The starting design is a 123-residue nanobody that sits against a 3-hydroxyacyl-CoA dehydrogenase C-terminal domain-containing protein, covering a patch of helices and loops mainly with CDR2 and CDR3. All structures and binding effects described here come from computation, not measurement.

Target sequence: MLPEFGVHPFEARKECTGFIFNRIWAAIKRESLAVVAEGVARPEDVDGMFKSNLGVPAGPFQMMDAVGLDVVLDIENHYADEFPHLPRHVRELLQSYVDAGKLGVKSGEGFYSYRSGA

Starting nanobody: QVQLQESGGGLVQPGGSLRLSCAASGFSFPFYQDNWVRQAPGEGREWVSSINEFIGYIYYADSVKGRFTIARDNVKNTLYLLMDSLKSDDTAVYYCARIDFVRDSPNGLKISWGQGTQVTVSS

Predicted complex (target, then binder):
Amino acid sequence: MLPEFGVHPFEARKECTGFIFNRIWAAIKRESLAVVAEGVARPEDVDGMFKSNLGVPAGPFQMMDAVGLDVVLDIENHYADEFPHLPRHVRELLQSYVDAGKLGVKSGEGFYSYRSGA
Amino acid sequence: QVQLQESGGGLVQPGGSLRLSCAASGFSFPFYQDNWVRQAPGEGREWVSSINEFIGYIYYADSVKGRFTIARDNVKNTLYLLMDSLKSDDTAVYYCARIDFVRDSPNGLKISWGQGTQVTVSS
């Protein structure tokens, strides 16, 4: 039932569905992470600017926490294998969170805390 | 507050299939990520699949890739998990969870959980 009706487009994972947007979104995430890794601003400052300036309901750090920082790091490592010139400090920031068990919503903490009140 | 209710669980033989449903009702924000999370007896939670149509995101844990399919019916506001090639290791309570992206929340997210539906795979 679901495979025949519309599941097929939603199964195109990482590469097919949203390929162009995922490339653009990956660049936005990378630059957002760089701002934090370079000490220019905090995650909540970046998210606040996205919400204020673009009228979106959530910024990139909130979205990364929903996805999971281990997944975000895997995606970034994949791009770094293909594009060796990408900066290391972004992946290093993500790696530090992952090494600390801060995976986002699924672990109760990422760039933000989610464990209070559950 | 969104309310989530799972259904479709049950007893199935190895190699069998099940379709889980999660009906959402009540107030929810326009942007969200839906997730399937399972917990086997005596184990922690495993986040098995996620979908966020706003950014075109779908995720499957390695343990279920190629066997499980996540989908949404936006007209019915219902999340599905199509589970094929079931194994005894898939035995667990399956929860749906919605992460709402909330502009005014301190951490920007609000998570709502369903009550869970039991899936038992036994020979």

Numbering runs sequentially along each chain and follows no antibody scheme. In CDR2, Phe54, Ile55, Tyr57 and Tyr59 cover a hydrophobic surface formed by target Phe21, Met63, Val67 and Val71. Binder Gln33, Ile99 and Phe101 gather around target Ala66, while framework Trp47 rests on target Val105 and Lys106. In CDR3, Arg103 and Asn107 hydrogen-bond to the target's backbone.

The first mutant carries Glu53Ser, at a CDR2 position that has no lasting contact with the target. Placed in the starting design, it shifts predicted binding unfavorably. The mutant cannot be positioned reliably on the target, and the contacts do not explain the loss. The starting design remains the current lead.

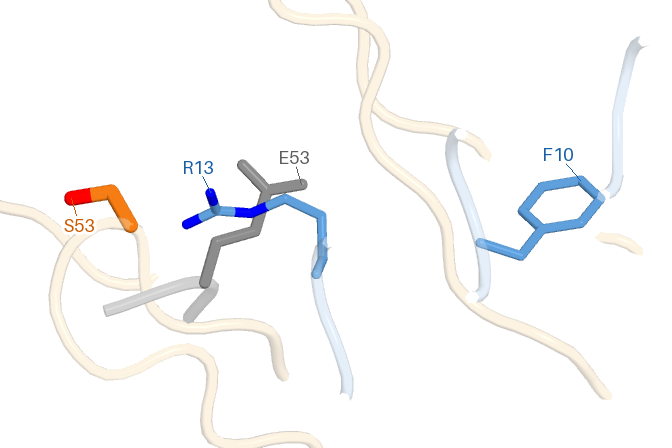
Glu53Ser near target Phe10 and Arg13, with the old side chain gray, the new one orange and target residues blue. These views use one predicted model apiece and draw its polar contacts as dashes; the description keeps to bonds found in a majority of the models.

The next mutant pairs Tyr57Phe in CDR2 with Leu109Val in CDR3, where the old residues touch target Val67 and Tyr114, respectively. Swapping them in is predicted to make a stronger binder, and both edits pass into the current lead. The nanobody shifts on the target: Phe57 meets Val71 as well as Val67, and Val109 stays against Tyr114. A ring without a hydroxyl may suit the two valines, but neither edit can be credited alone.

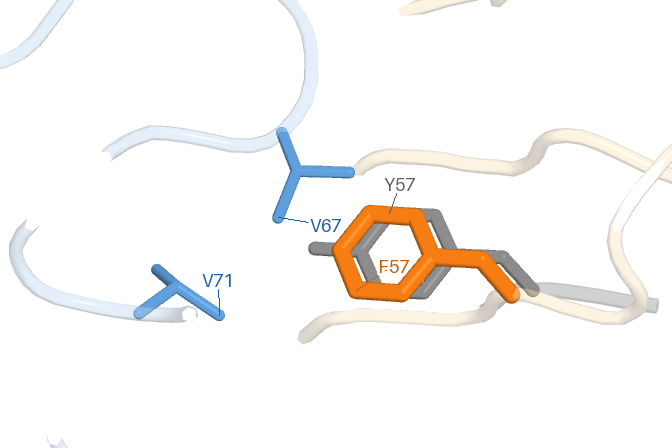
Tyr57Phe beside target Val67 and Val71.

Gly56Thr adds a side chain where CDR2 only grazes target Asn22. When it is introduced, the modelled complex is far weaker, and no dependable binding arrangement emerges. Threonine branches right next to the backbone, which may crowd the loop or disfavor a conformation that glycine allows.

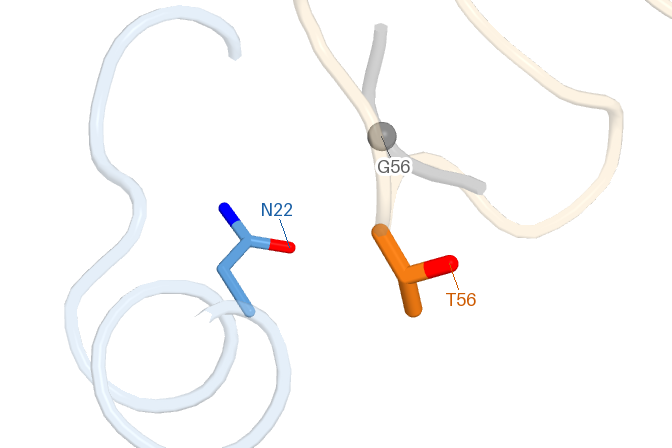
Gly56Thr beside target Asn22.

Phe31Ile alters the CDR1 residue lying on target Pro57. The edit shifts computed binding favorably and joins the current lead. Isoleucine lies on the same proline, so the gain involves no new partner; perhaps a compact aliphatic group simply fits there more easily.

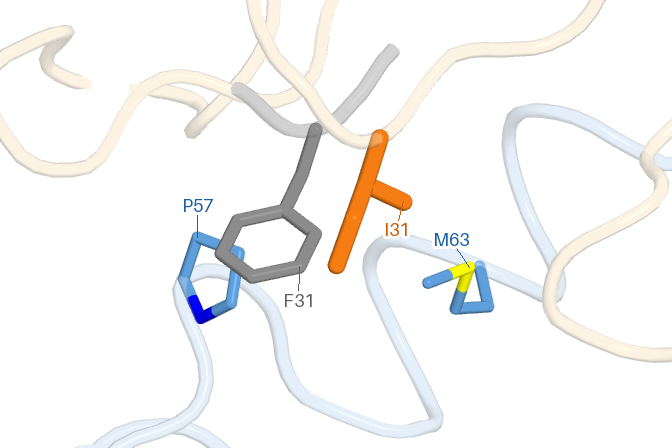
Phe31Ile with target Pro57 and Met63.

Asn107Val replaces a CDR3 residue that nestles against target Tyr112 and Tyr114 and hydrogen-bonds to the backbone of Ser113. The swap is expected to leave a weaker binder. Valine only brushes those residues and target Gln62. It is close to asparagine in size but has no amide, so the lost bond and looser packing are the likely costs.

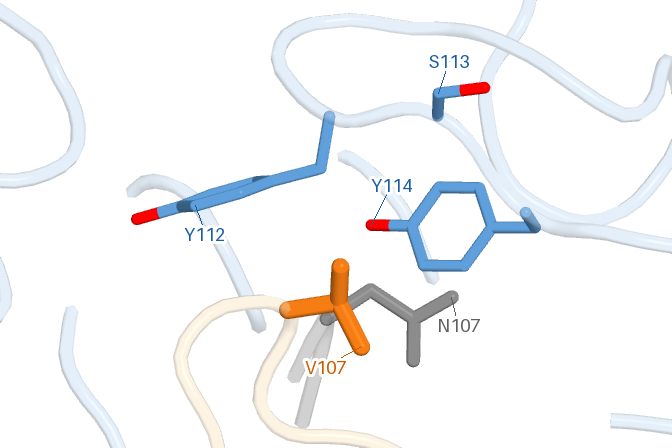
Asn107Val beside target Tyr112, Ser113 and Tyr114.

Now take Asn107Thr, facing that same target loop, together with Phe57Tyr, which restores the hydroxyl beside target Val67 and Val71. With both introduced, the predicted complex is far weaker. Tyr57 still reaches both valines. Thr107 keeps target Tyr114 and makes a backbone hydrogen bond with Gln62, but gives up Tyr112 and the bond to Ser113. The contacts change more at position 107, though either edit could contribute to the loss.

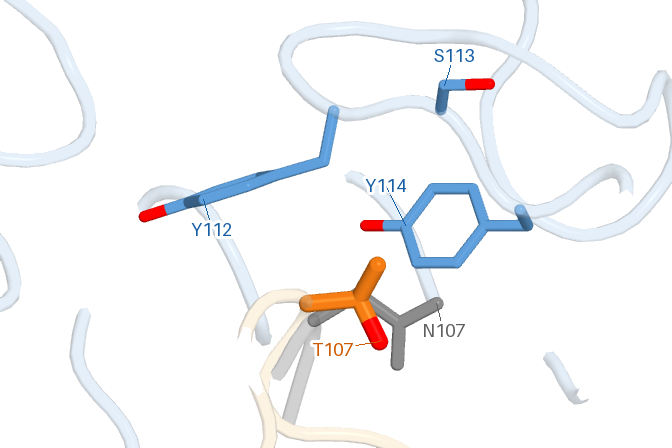
Asn107Thr beside target Tyr112, Ser113 and Tyr114.

Another mutant combines Ile55Thr and Arg103Lys. In the current lead, Ile55 sits against target Trp25 and Met63, while Arg103 lies along target Lys51 and hydrogen-bonds to the backbone of Val56. Together the edits shift predicted binding sharply for the worse, leaving no trustworthy model of the contacts. One plausible cost is that threonine brings a hydroxyl into a greasy patch.

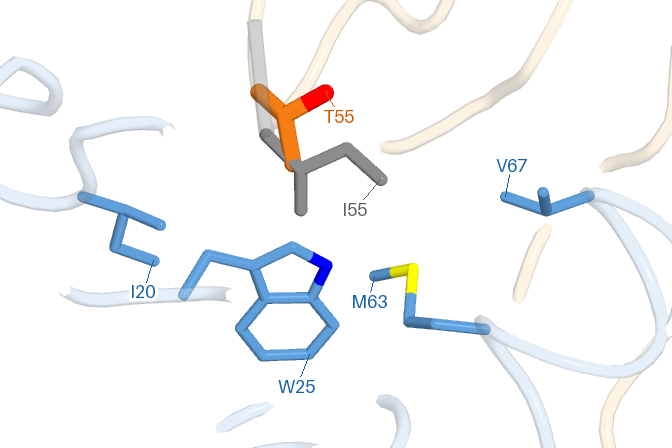
Ile55Thr, laid onto the earlier design's pose, with target Ile20, Trp25, Met63 and Val67.

Ile55Leu keeps the size and hydrophobicity of the side chain facing target Trp25 and Met63, but moves its branch point. Swapping it in gives a weaker predicted binder. Leucine touches the same two residues, which suggests that shape matters here as well as greasiness.

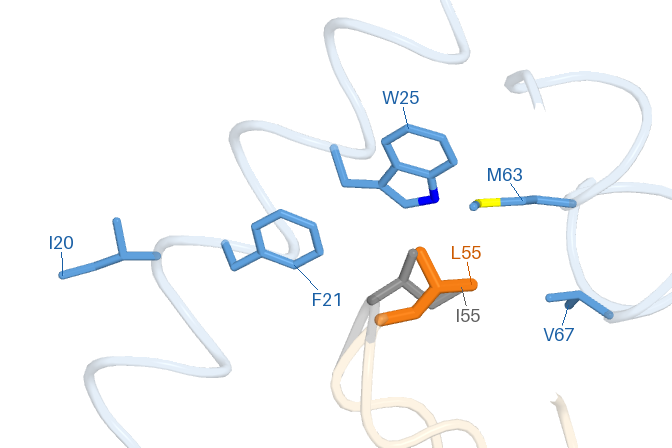
Ile55Leu among target Phe21, Trp25 and Met63.

Ile55Lys and Phe57Asp put charges in CDR2, replacing the side chains that cover target Trp25 and Met63, and Val67 and Val71. When they are introduced, the computed complex is far weaker, and its geometry is uncertain. Burying a charge means stripping away its water, and these nonpolar partners probably offer little in return.

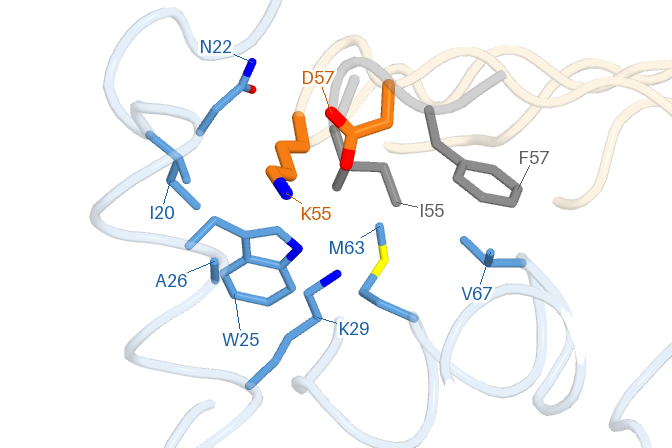
Ile55Lys and Phe57Asp near target Trp25, Lys29, Met63 and Val67.

Arg103Lys on its own keeps a long, positive side chain where arginine meets target Lys51 and Val56. It leaves predicted binding about where it was, and the current lead keeps arginine. Lysine still lies along Lys51 but lacks the hydrogen bond to Val56, so that bond appears dispensable. This also points to Ile55Thr as the likelier source of the loss in the earlier pair.

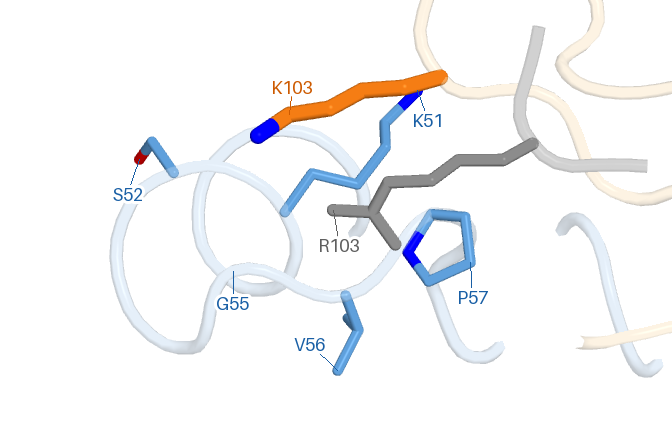
Arg103Lys with target Lys51, Val56 and Pro57.

Arg103Leu offers target Lys51 and Val56 a shorter, uncharged side chain. The swap is predicted to weaken the binder. Leucine leaves both residues for target Pro57, and binder Phe101 picks up target Gln62. These contacts apparently do not compensate; given the lysine result, reach or positive charge may be what counts.

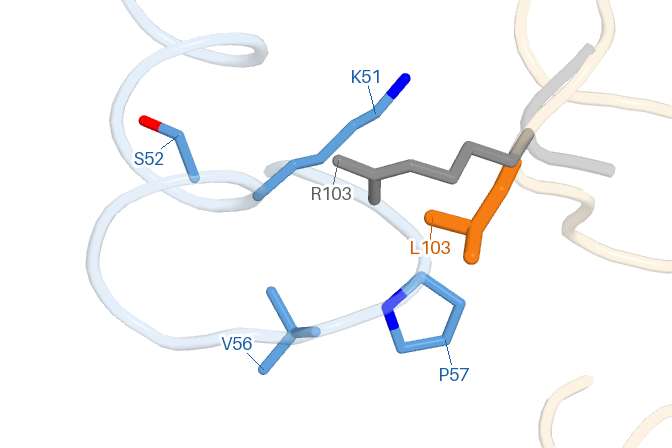
Arg103Leu with target Lys51, Val56 and Pro57.

Glu53Arg reverses a charge that has no regular target partner, and comes with Asn107Thr, which removes the amide beside target Tyr112, Ser113 and Tyr114. With the pair in place, the modelled complex is far weaker and has no well-defined arrangement. Other edits at each position have already proved costly, so both may contribute.

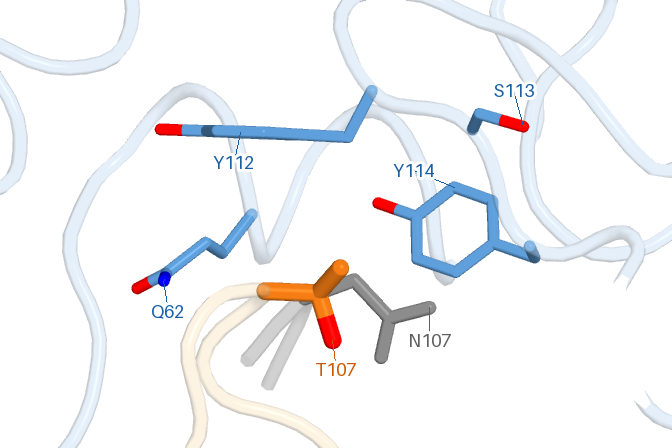
Asn107Thr with target Gln62, Tyr112, Ser113 and Tyr114.

Ile55Met and Arg103His change the residue on target Trp25 and Met63 and the one on target Lys51 and Val56. In the current lead, they produce a large unfavorable shift in computed binding. The new contacts cannot be assigned with confidence. Flexible methionine may fit less snugly than isoleucine, and histidine is shorter than arginine and mostly neutral, but their effects cannot be separated.

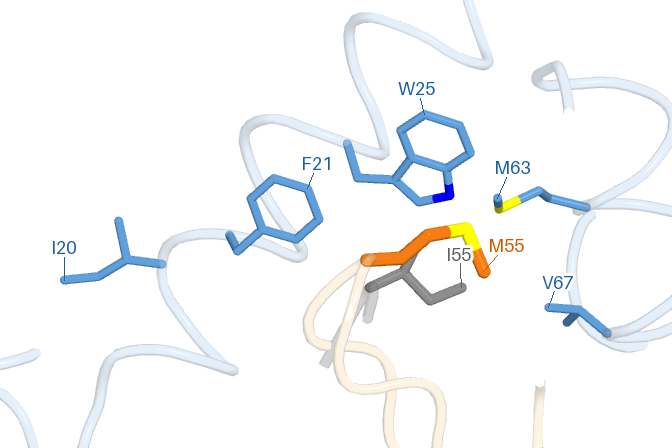
Ile55Met among target Phe21, Trp25 and Met63.

Asn107Ile puts a sizeable hydrophobic group where asparagine touches target Tyr112 and Tyr114 and bonds to Ser113. Swapping it in is expected to give a weaker binder. Isoleucine contacts target Tyr114 and Ala118, but loses Tyr112 and the hydrogen bond. As with valine, nonpolar surface seems a poor substitute for the amide.

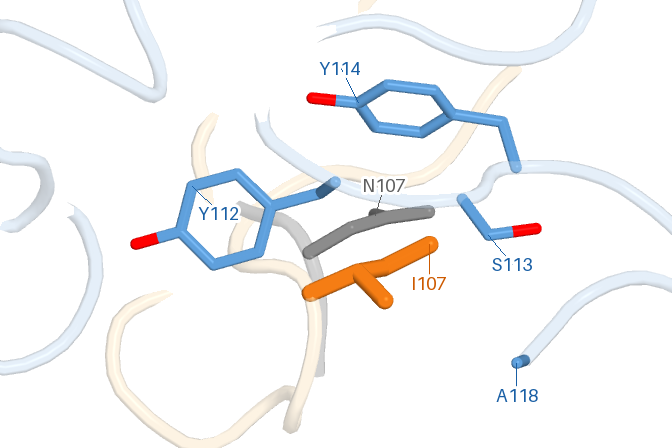
Asn107Ile with target Tyr112, Ser113, Tyr114 and Ala118.

Gly56Tyr places an aromatic ring at the CDR2 glycine that skims target Asn22. When it is introduced, the predicted complex is tighter, and this mutant becomes the current lead. Tyrosine lies against Thr17, Gly18 and Phe21 on a target helix, where the glycine probably leaves room for a flat ring. The trouble with threonine at position 56 is therefore unlikely to be bulk alone: tyrosine is larger, but it branches farther from the backbone and reaches new surface.

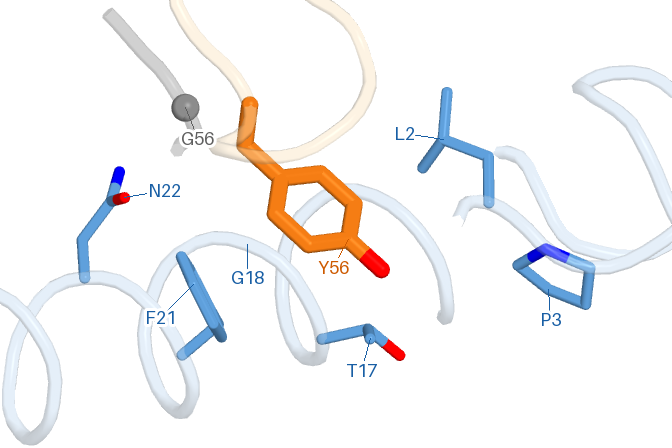
Gly56Tyr with target Thr17, Gly18, Phe21 and Asn22.

Phe54Tyr adds a hydroxyl to the CDR2 ring resting on target Met63. It leaves modelled binding essentially unchanged, and phenylalanine stays. The tyrosine gives up Met63 and only grazes target Phe21, suggesting that this ring's contact with the methionine is not critical.

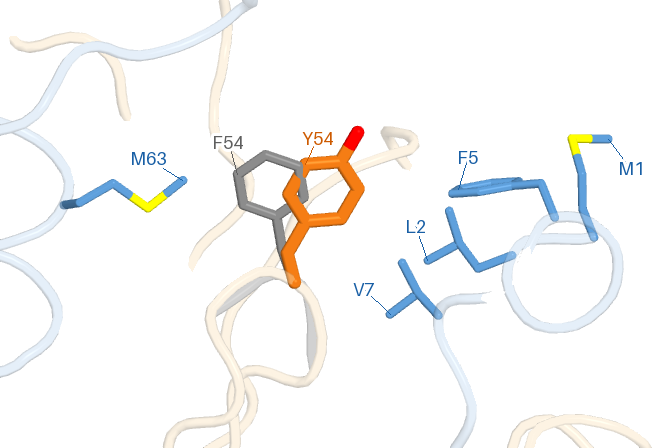
Phe54Tyr near target Leu2, Phe5, Val7 and Met63.

The best design of the series carries Phe31Ile, Gly56Tyr, Tyr57Phe and Leu109Val. It is predicted to bind far better than the starting design, and its interface is modelled with confidence.

Final nanobody: QVQLQESGGGLVQPGGSLRLSCAASGFSFPIYQDNWVRQAPGEGREWVSSINEFIYFIYYADSVKGRFTIARDNVKNTLYLLMDSLKSDDTAVYYCARIDFVRDSPNGVKISWGQGTQVTVSS

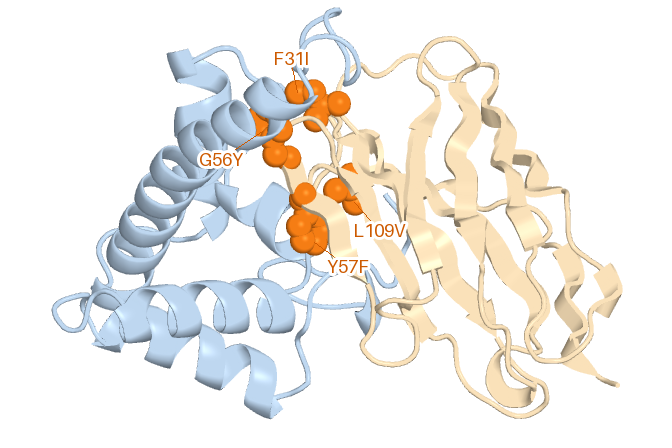
The whole final complex, with the target pale blue, the binder pale orange and side chains that differ from the start as orange spheres.

Against this target, the predictions favor a hydrophobic, largely aromatic CDR2 spread over the helices. In the best design, Ile55 meets target Phe21 and Trp25, Tyr56 covers target Thr17, Gly18 and Phe21, and Phe57 and Tyr59 share the patch at target Val67 and Val71. Binder position 54 accepts either phenylalanine or tyrosine. Compact aliphatic residues, Ile31 and Val109, serve against target Pro57 and Tyr114. Binder Gln33, Ile99 and Phe101 remain around target Ala66, although no mutant tests them.

In CDR3, the predictions favor two polar side chains: asparagine at 107, bonded to the backbone of target Ser113, and a long, positive arginine or lysine at 103, alongside target Lys51. They also favor keeping binder Glu53, for reasons the contacts do not show. They argue against branching next to the backbone at 56 or 107, shorter neutral residues at 103, polar or charged groups on the hydrophobic face at 55 and 57, and even a change as mild as leucine for Ile55.